# Side-chain swaps in a nanobody against an actinomycete NIPSNAP domain-containing protein

The site on this NIPSNAP domain-containing protein from Actinomycetes posed a problem of mixed chemistry. Its largely helical surface placed alanine, valine and proline beside histidines and charged residues, so a binder had to cover nonpolar patches without stranding polar groups away from water.

Target sequence: MFYEIRTEHARPGRGAELARYLDETVIPLHREQGMQVVGSFTGAADTVVWIRRFEDDADRERILEAVHQDPRCAAPAAAVSALTSDPAATIRLVPTAGSALR

Starting nanobody (VHH): QVQLVESGGGLVQPGGSLRLSCAASGFTFSSSSMTWVRQAPGKGPEWIATISSSGKTYYDDSTKGRFTISRDNAKNTLYLQMTSLKPEDTALYYCAKPNKEYPDYFNLAGWYRGPGTQVTVSS

Here is the predicted structure of the unmutated complex.
Amino acid sequence: MFYEIRTEHARPGRGAELARYLDETVIPLHREQGMQVVGSFTGAADTVVWIRRFEDDADRERILEAVHQDPRCAAPAAAVSALTSDPAATIRLVPTAGSALR
Amino acid sequence: QVQLVESGGGLVQPGGSLRLSCAASGFTFSSSSMTWVRQAPGKGPEWIATISSSGKTYYDDSTKGRFTISRDNAKNTLYLQMTSLKPEDTALYYCAKPNKEYPDYFNLAGWYRGPGTQVTVSS
């Protein structure tokens, strides 16, 4: 199992708008396809971060393919593109022995 | 390798019609949803329509009733029939599909797309 930290880079001044759009549209669609979304956060410089948990690479591939094949993703993908300046960055993480997240 | 190539754009007068085509190769076309997007200079991308692998269609409200998306799986071709064209429809039109190797499915910047075909509506 692992976590994936996804950092979205909103255009200047659009961080709050992007965060609302993620919370209201993007994250619910991912959860509907079985994704475990651990949390979402706003950061400095109009960044929005959301954290996903996967059992393994096969689980991740299955869920992202289901999202990929969902025709409802195209309109949100265009909206996110309009709100962001750069591709999202991702970091894969494994909990430390002392972490409360498992 | 995924390739998408659009054609059928051009200069038309207001009220005119055009049919855009998108020739697809390098993936199983019949199993993929396909999307039309347009982008005018200085503006963000605008979603137009999506057609699922089963043929179910979805449209943006601004073009609903004027534009029709369709697919021919035997020819690996996506279409956009445009009617009642207005000057505000002037844009570069391109077809797109999500790219699972670029894991930003909800950001169009990472999708596969073609170079686009220019549609210009002017009197």
């Amino acid at each position: 199992m692992f976590y994936e930290i996804r950092t979205e880079h909103a255009r200047p001044g659009r961080g709050a708008e992007l965060a609302r759009y993620l919370d209201e549209t993007v994250i619910p669609l991912h959860r509907e396809q079985g994704m475990q979304v651990v949390g979402s956060f706003t950061g400095a410089a109009d960044t929005v971060v959301w954290i996903r948990r996967f059992e393994d690479d096969a689980d991740r591939e299955r869920i992202l393919e289901a999202v990929h094949q969902d025709p409802r993703c195209a309109a949100p993908a265009a909206a996110v593109s309009a709100l962001t300046s750069d591709p999202a960055a991702t970091i894969r993480l494994v909990p430390t022995a002392g972490s409360a997240l498992r | 390798q995924v390739q998408l190539v659009e054609s059928g754009g051009g200069l038309v007068q207001p009220g005119g019609s055009l049919r855009l085509s998108c020739a697809a190769s390098g993936f199983t076309f019949s199993s993929s949803s396909m999307t039309w997007v347009r982008q005018a200079p200085g503006k963000g991308p605008e979603w137009i329509a999506t057609i699922s692998s089963s043929g179910k269609t979805y449209y943006d409200d601004s073009t609903k009733g004027r534009f029709t998306i369709s697919r021919d799986n035997a020819k690996n071709t996506l279409y956009l029939q445009m009617t009642s064209l207005k000057p505000e429809d002037t844009a570069l039109y391109y077809c797109a599909k999500p790219n699972k190797e670029y894991p930003d499915y909800f950001n169009l910047a990472g999708w596969y797309r073609g170079p686009g075909t220019q549609v210009t509506v002017s009197s």

All structures and effects on binding described here were computed, and only experiments could confirm them. Residues were numbered sequentially along each chain, not by an antibody scheme. Each round altered the current lead, initially the starting nanobody, and was judged against it.

## Round 1: K to N at position 100, Y to I at position 102, D to Q at position 104

In the binder's CDR3 loop, K100 and Y102 had grazed target E65 and P87, respectively, while D104 formed a salt bridge with target R6. The triple swap underperformed in silico and was dropped. N100 hydrogen-bonded to target H68, I102 made no lasting contact, and Q104 lay against target P87. Losing the salt bridge was a plausible cause, although no swap was isolated.

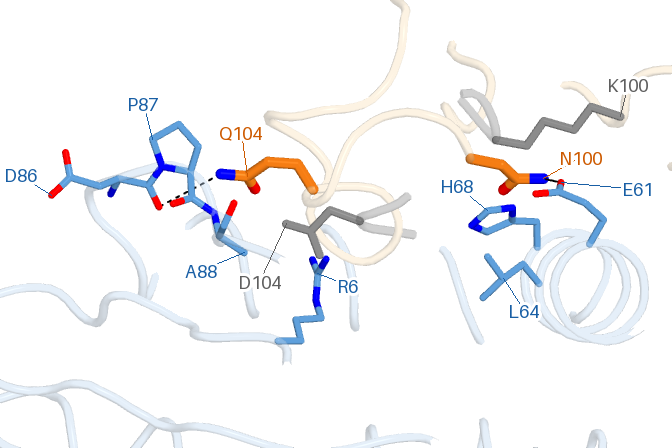
D to Q at position 104 and K to N at position 100 near target R6, H68 and P87, with old side chains gray, new ones orange and target residues blue. Each close-up shows one of several predicted models, with close polar atoms joined by dashes; a bond that most other predictions lack is treated as absent in the text.

## Round 2: N to S at position 107

Binder N107 had rested against target V80 and S81 and hydrogen-bonded to T84. Serine scored about the same, and the current lead stood. S107 only brushed target A77 and S81, while binder L108 traded its backbone hydrogen bond with target A77 for one with S81. The asparagine contacts appeared dispensable.

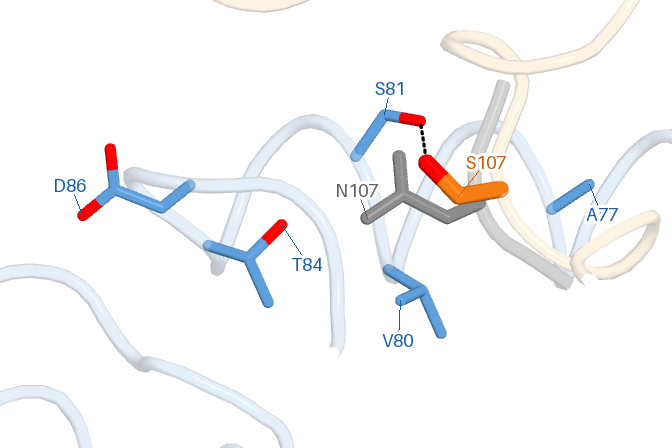
N to S at position 107, beside target A77, V80, S81 and T84.

## Round 3: N to M at position 107, L to E at position 108, A to N at position 109

Next to N107, binder L108 had covered target A77 and A78, sharing a backbone hydrogen bond with A77, and A109 had skimmed target S81. This combination was far inferior by the score, and no reliable binding geometry emerged. Placing a carboxylate against alanines or lengthening residue 107 could each have contributed.

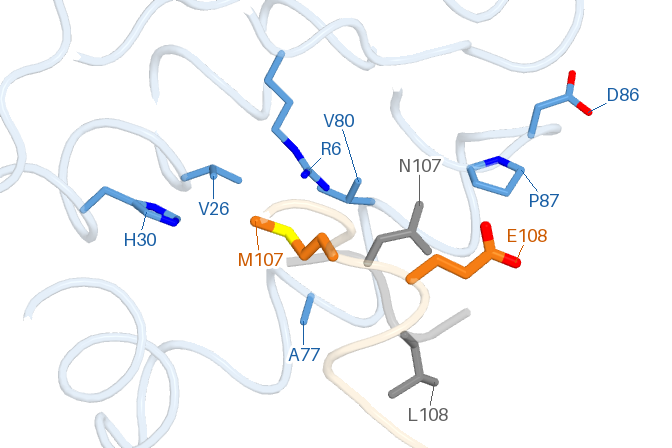
N to M at position 107 and L to E at position 108, with target V26, H30, A77 and V80.

## Round 4: S to V at position 52

Binder S52, in CDR2, had leaned on target P71. Valine underperformed in silico. It touched the same proline, so the contacts left the decline unexplained.

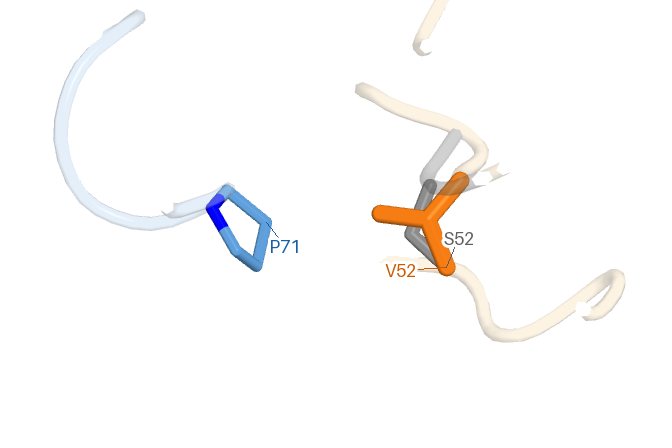
S to V at position 52, next to target P71.

## Round 5: T to A at position 57, P to D at position 103, N to S at position 107

Binder T57 had lacked a stable partner, P103 had grazed target R60, and N107 had engaged target V80, S81 and T84. The variant proved inferior by the score. A57 remained unengaged, S107 hydrogen-bonded to target S81, and binder L108 lost its backbone bond to target A77. D103 formed a salt bridge with target R60 but also approached E4. Because S107 alone had been neutral, repulsion between these carboxylates was a reasonable suspect.

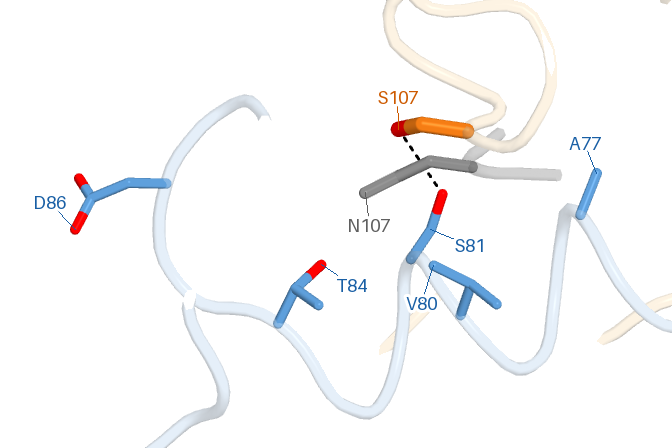
N to S at position 107, with target V80, S81 and T84.

## Round 6: S to D at position 32

In CDR1, binder S32 had made no persistent contact. Aspartate left the score essentially unchanged and was not retained. It just reached target Q69, probably too peripheral a contact to matter.

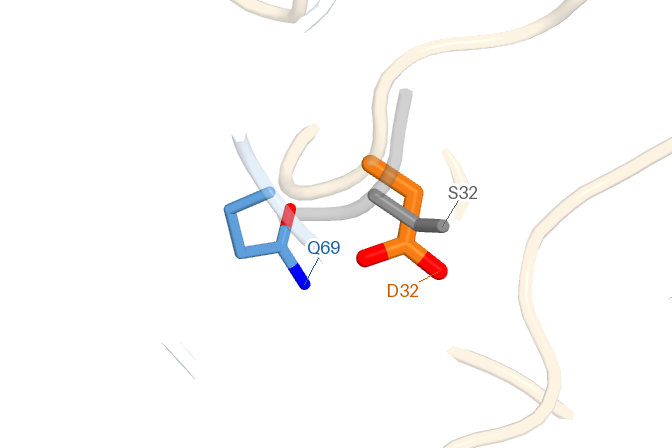
S to D at position 32, near target Q69.

## Round 7: F to K at position 106

The ring of binder F106 had nestled among target V26, H30, V67, C73 and P76. With lysine there, the design underperformed severely in silico and could not be placed on the target with confidence. This mostly nonpolar pocket probably offered little compensation for stripping water from a charged amine.

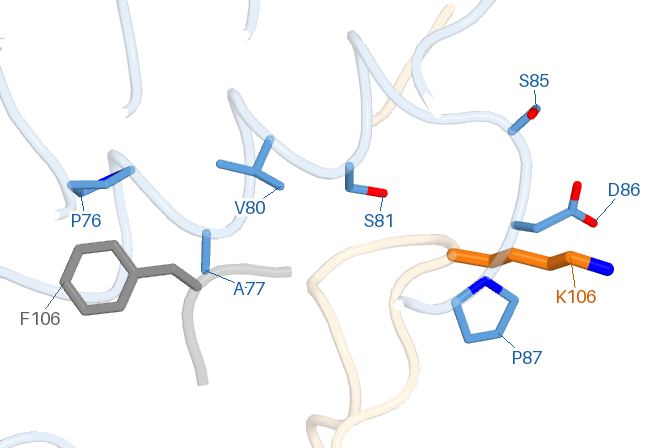
F to K at position 106, overlaid on the earlier design's pose, with target P76, A77 and V80.

## Round 8: E to D at position 101

Binder E101 had no regular partner on the target. The shorter acid performed comparably in silico, leaving the current lead in place. D101 was equally unengaged, consistent with a conservative change outside the interface.

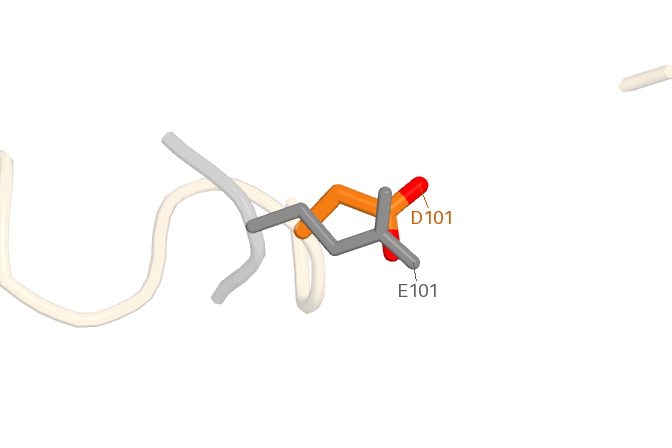
E to D at position 101, with no target residue near enough to draw.

## Round 9: S to Q at position 33, L to N at position 108, A to T at position 109

Binder S33 and A109 had lightly touched target Q69 and S81, respectively, while L108 lay across target A77 and A78. By the score, the variant was greatly inferior, and its placement was too uncertain to assign contacts. As in round 3, a polar residue had replaced L108, suggesting that its nonpolar packing mattered, though neither round isolated it.

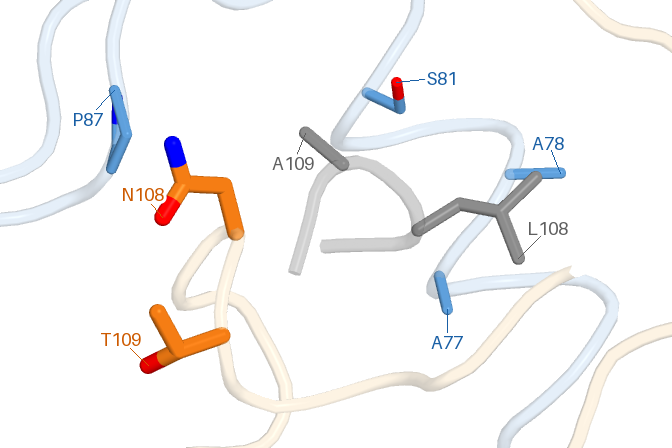
L to N at position 108 and A to T at position 109, overlaid on the earlier design's pose, with target A77, A78 and S81.

## Round 10: P to L at position 98

Binder P98, early in CDR3, had sat against target H68. The leucine variant underperformed in silico. L98 kept that contact and binder Y58 reached target R72, but binder N107 lost its hold on target V80, S81 and T84. Removing proline's backbone constraint may have shifted the loop farther along.

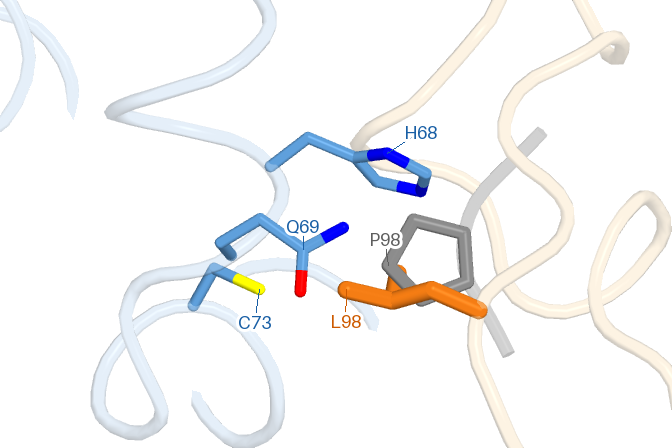
P to L at position 98, beside target H68, Q69 and C73.

## Round 11: F to P at position 106, N to S at position 107, A to R at position 109

Binder F106 had occupied the pocket around target V26, N107 had contacted target V80, S81 and T84, and A109 had scarcely reached target S81. Together, the swaps outperformed the starting design in silico, and the variant became the current lead.

P106 met target V26, W50 and V80, and S107 also touched V80. R109 extended along target T84, D86 and P87, hydrogen-bonding to the side chain and backbone of T84, despite nearing the like charge of target R11. Binder Y105 gained packing against target C73 and A77 and a hydrogen bond to the C73 backbone. The gain may have reflected both loop repacking and arginine's reach, but no single swap could be credited.

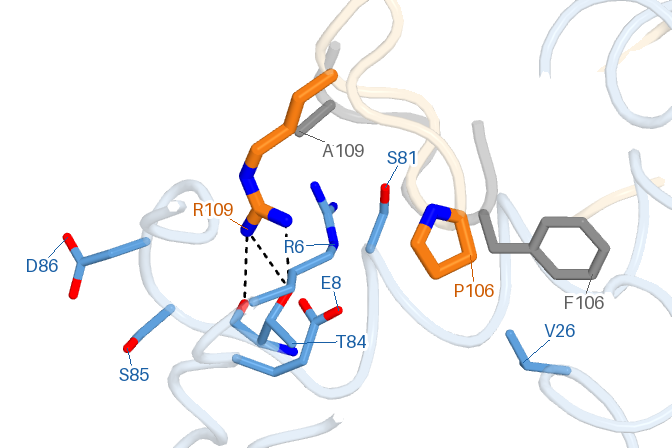
F to P at position 106 and A to R at position 109, with target V26, S81, T84 and D86.

## Round 12: Y to L at position 58

Binder Y58, in CDR2, had rested on target P71. Leucine was roughly equivalent by the score and was not adopted. L58 touched target P71 and R72, and binder W111 gained target C73, while binder Y105 lost its bond to target C73 and its packing against A77. These changes may have balanced out.

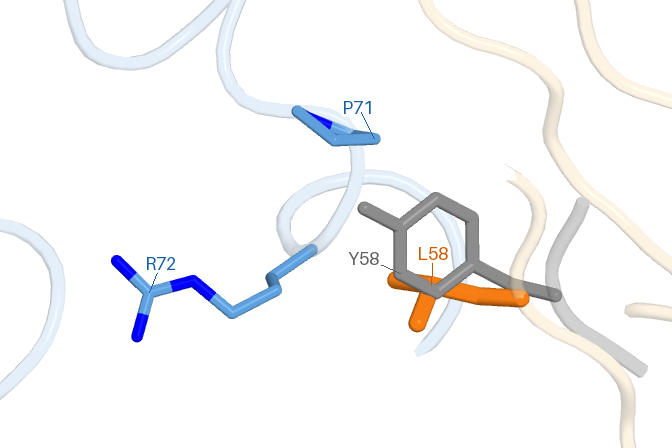
Y to L at position 58, beside target P71 and R72.

## Round 13: K to R at position 100, P to I at position 106, R to A at position 109

Binder K100 had contacted target E65, P106 had met target V26, W50 and V80, and R109 had spanned target T84, D86 and P87. The result was inferior by the score. R100 formed a salt bridge with target E65, I106 added target E8 to proline's contacts, and binder S107 gained target S81. However, A109 merely brushed that serine, and binder Y105 lost the same interactions as in round 12. Removing arginine's contacts plausibly outweighed the additions, although the other swaps could have shared responsibility.

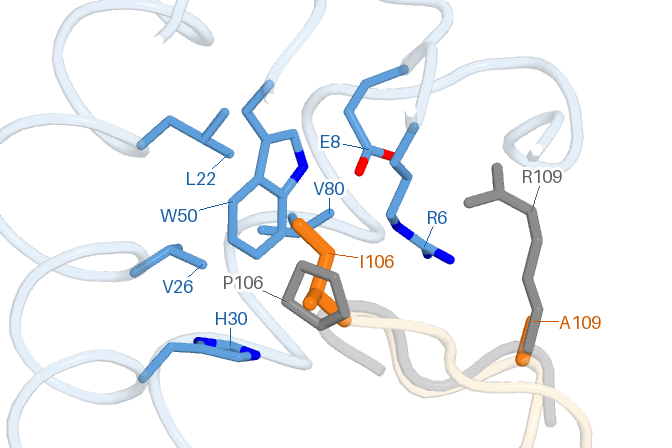
P to I at position 106 and R to A at position 109, with target E8, V26, W50 and V80.

## Round 14: S to L at position 107

Binder S107 had lain against target V80. Leucine underperformed by a wide margin in silico, yielding no dependable model of the complex. Since serine and asparagine were both tolerated, a bulkier nonpolar side chain may not have fitted between loop and helix. The methionine variant in round 3 was consistent with that reading.

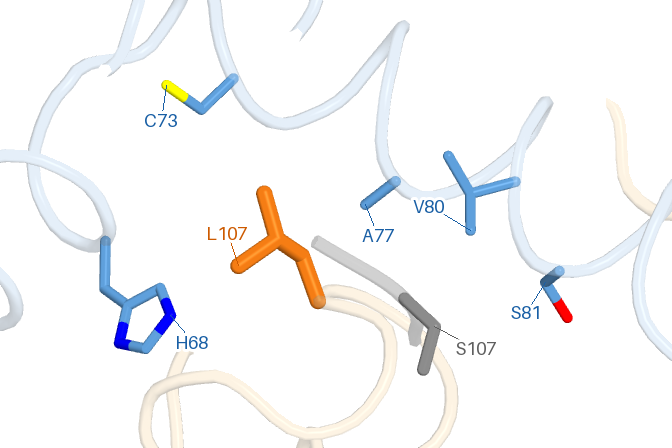
S to L at position 107, with target A77, V80 and S81.

## Round 15: P to A at position 98

Binder P98 still abutted target H68 in the current lead. Alanine was inferior by the score. A98 preserved the contact, while binder Y105 lost its hydrogen bond to target C73, a loss tolerated in round 12. With both larger and smaller replacements disfavored, proline's rigidity seemed the likelier explanation.

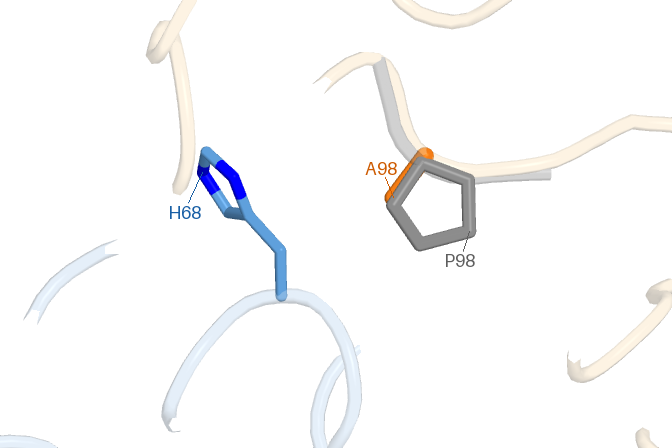
P to A at position 98, next to target H68.

## Round 16: S to F at position 33

Binder S33, in CDR1, had made only glancing contact with target H68. The phenylalanine variant was superior by the score and became the current lead. Its ring covered target Q69, D70, P71 and C73, and binder W111 also gained C73. Binder S52 left target P71, Y105 lost its bond to target C73, and R109 no longer lay near target R11. The ring probably helped by burying surface that serine could not reach.

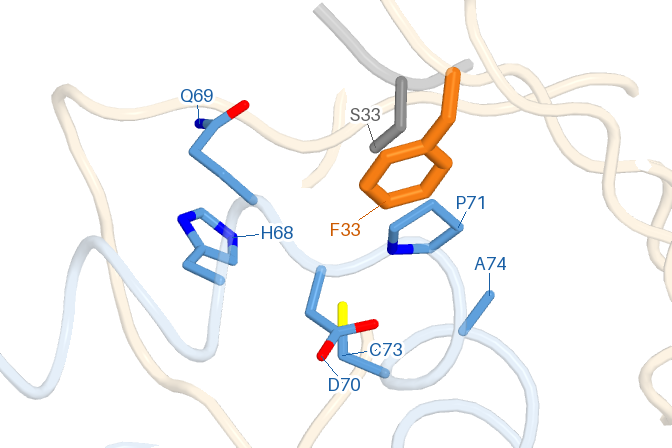
S to F at position 33, among target Q69, D70, P71 and C73.

## The final design and the preferences of the site

The best design came from round 16 and far outperformed the start in silico, with a confidently predicted interface. It carried S to F at position 33, F to P at position 106, N to S at position 107 and A to R at position 109.

Final sequence: QVQLVESGGGLVQPGGSLRLSCAASGFTFSSSFMTWVRQAPGKGPEWIATISSSGKTYYDDSTKGRFTISRDNAKNTLYLQMTSLKPEDTALYYCAKPNKEYPDYPSLRGWYRGPGTQVTVSS

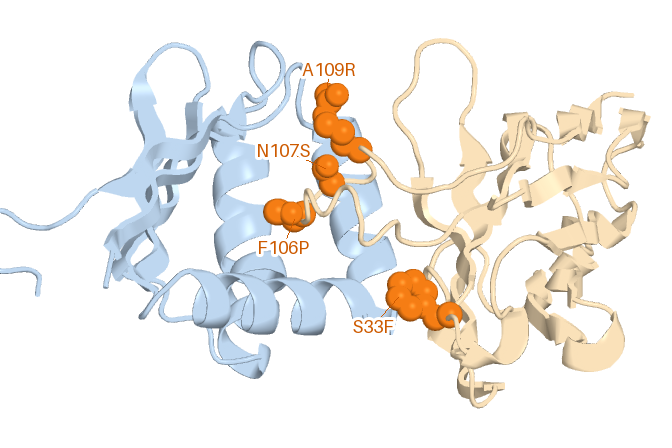
The final complex, with the target pale blue, the binder pale orange and side chains differing from the start as orange spheres.

The predictions favored broad nonpolar coverage of the target's helical face. Binder F33, T50 and Y58 gathered around target P71, while binder T35, W47, L108 and W111 covered target A74, A75, A77 and A78. Binder Y105 lay against target H30, V67, H68 and C73, and P106 against target V26, W50 and V80. Polar anchoring came from the salt bridge between binder D104 and target R6, and from backbone hydrogen bonds linking binder L108 to target A77 and S81.

Single swaps favored an aromatic ring at position 33, proline at 98, serine or asparagine at 107, and serine over valine at 52, while position 58 accepted tyrosine or leucine. Combined swaps gave weaker support for an acid at 104, proline at 106, leucine at 108 and arginine at 109, which ended against target P87. The predictions argued against lysine at 106, nonpolar bulk at 107 and, less certainly, polar residues at 108 or an acid at 103. An added salt bridge or hydrogen bond did not guarantee better predicted binding.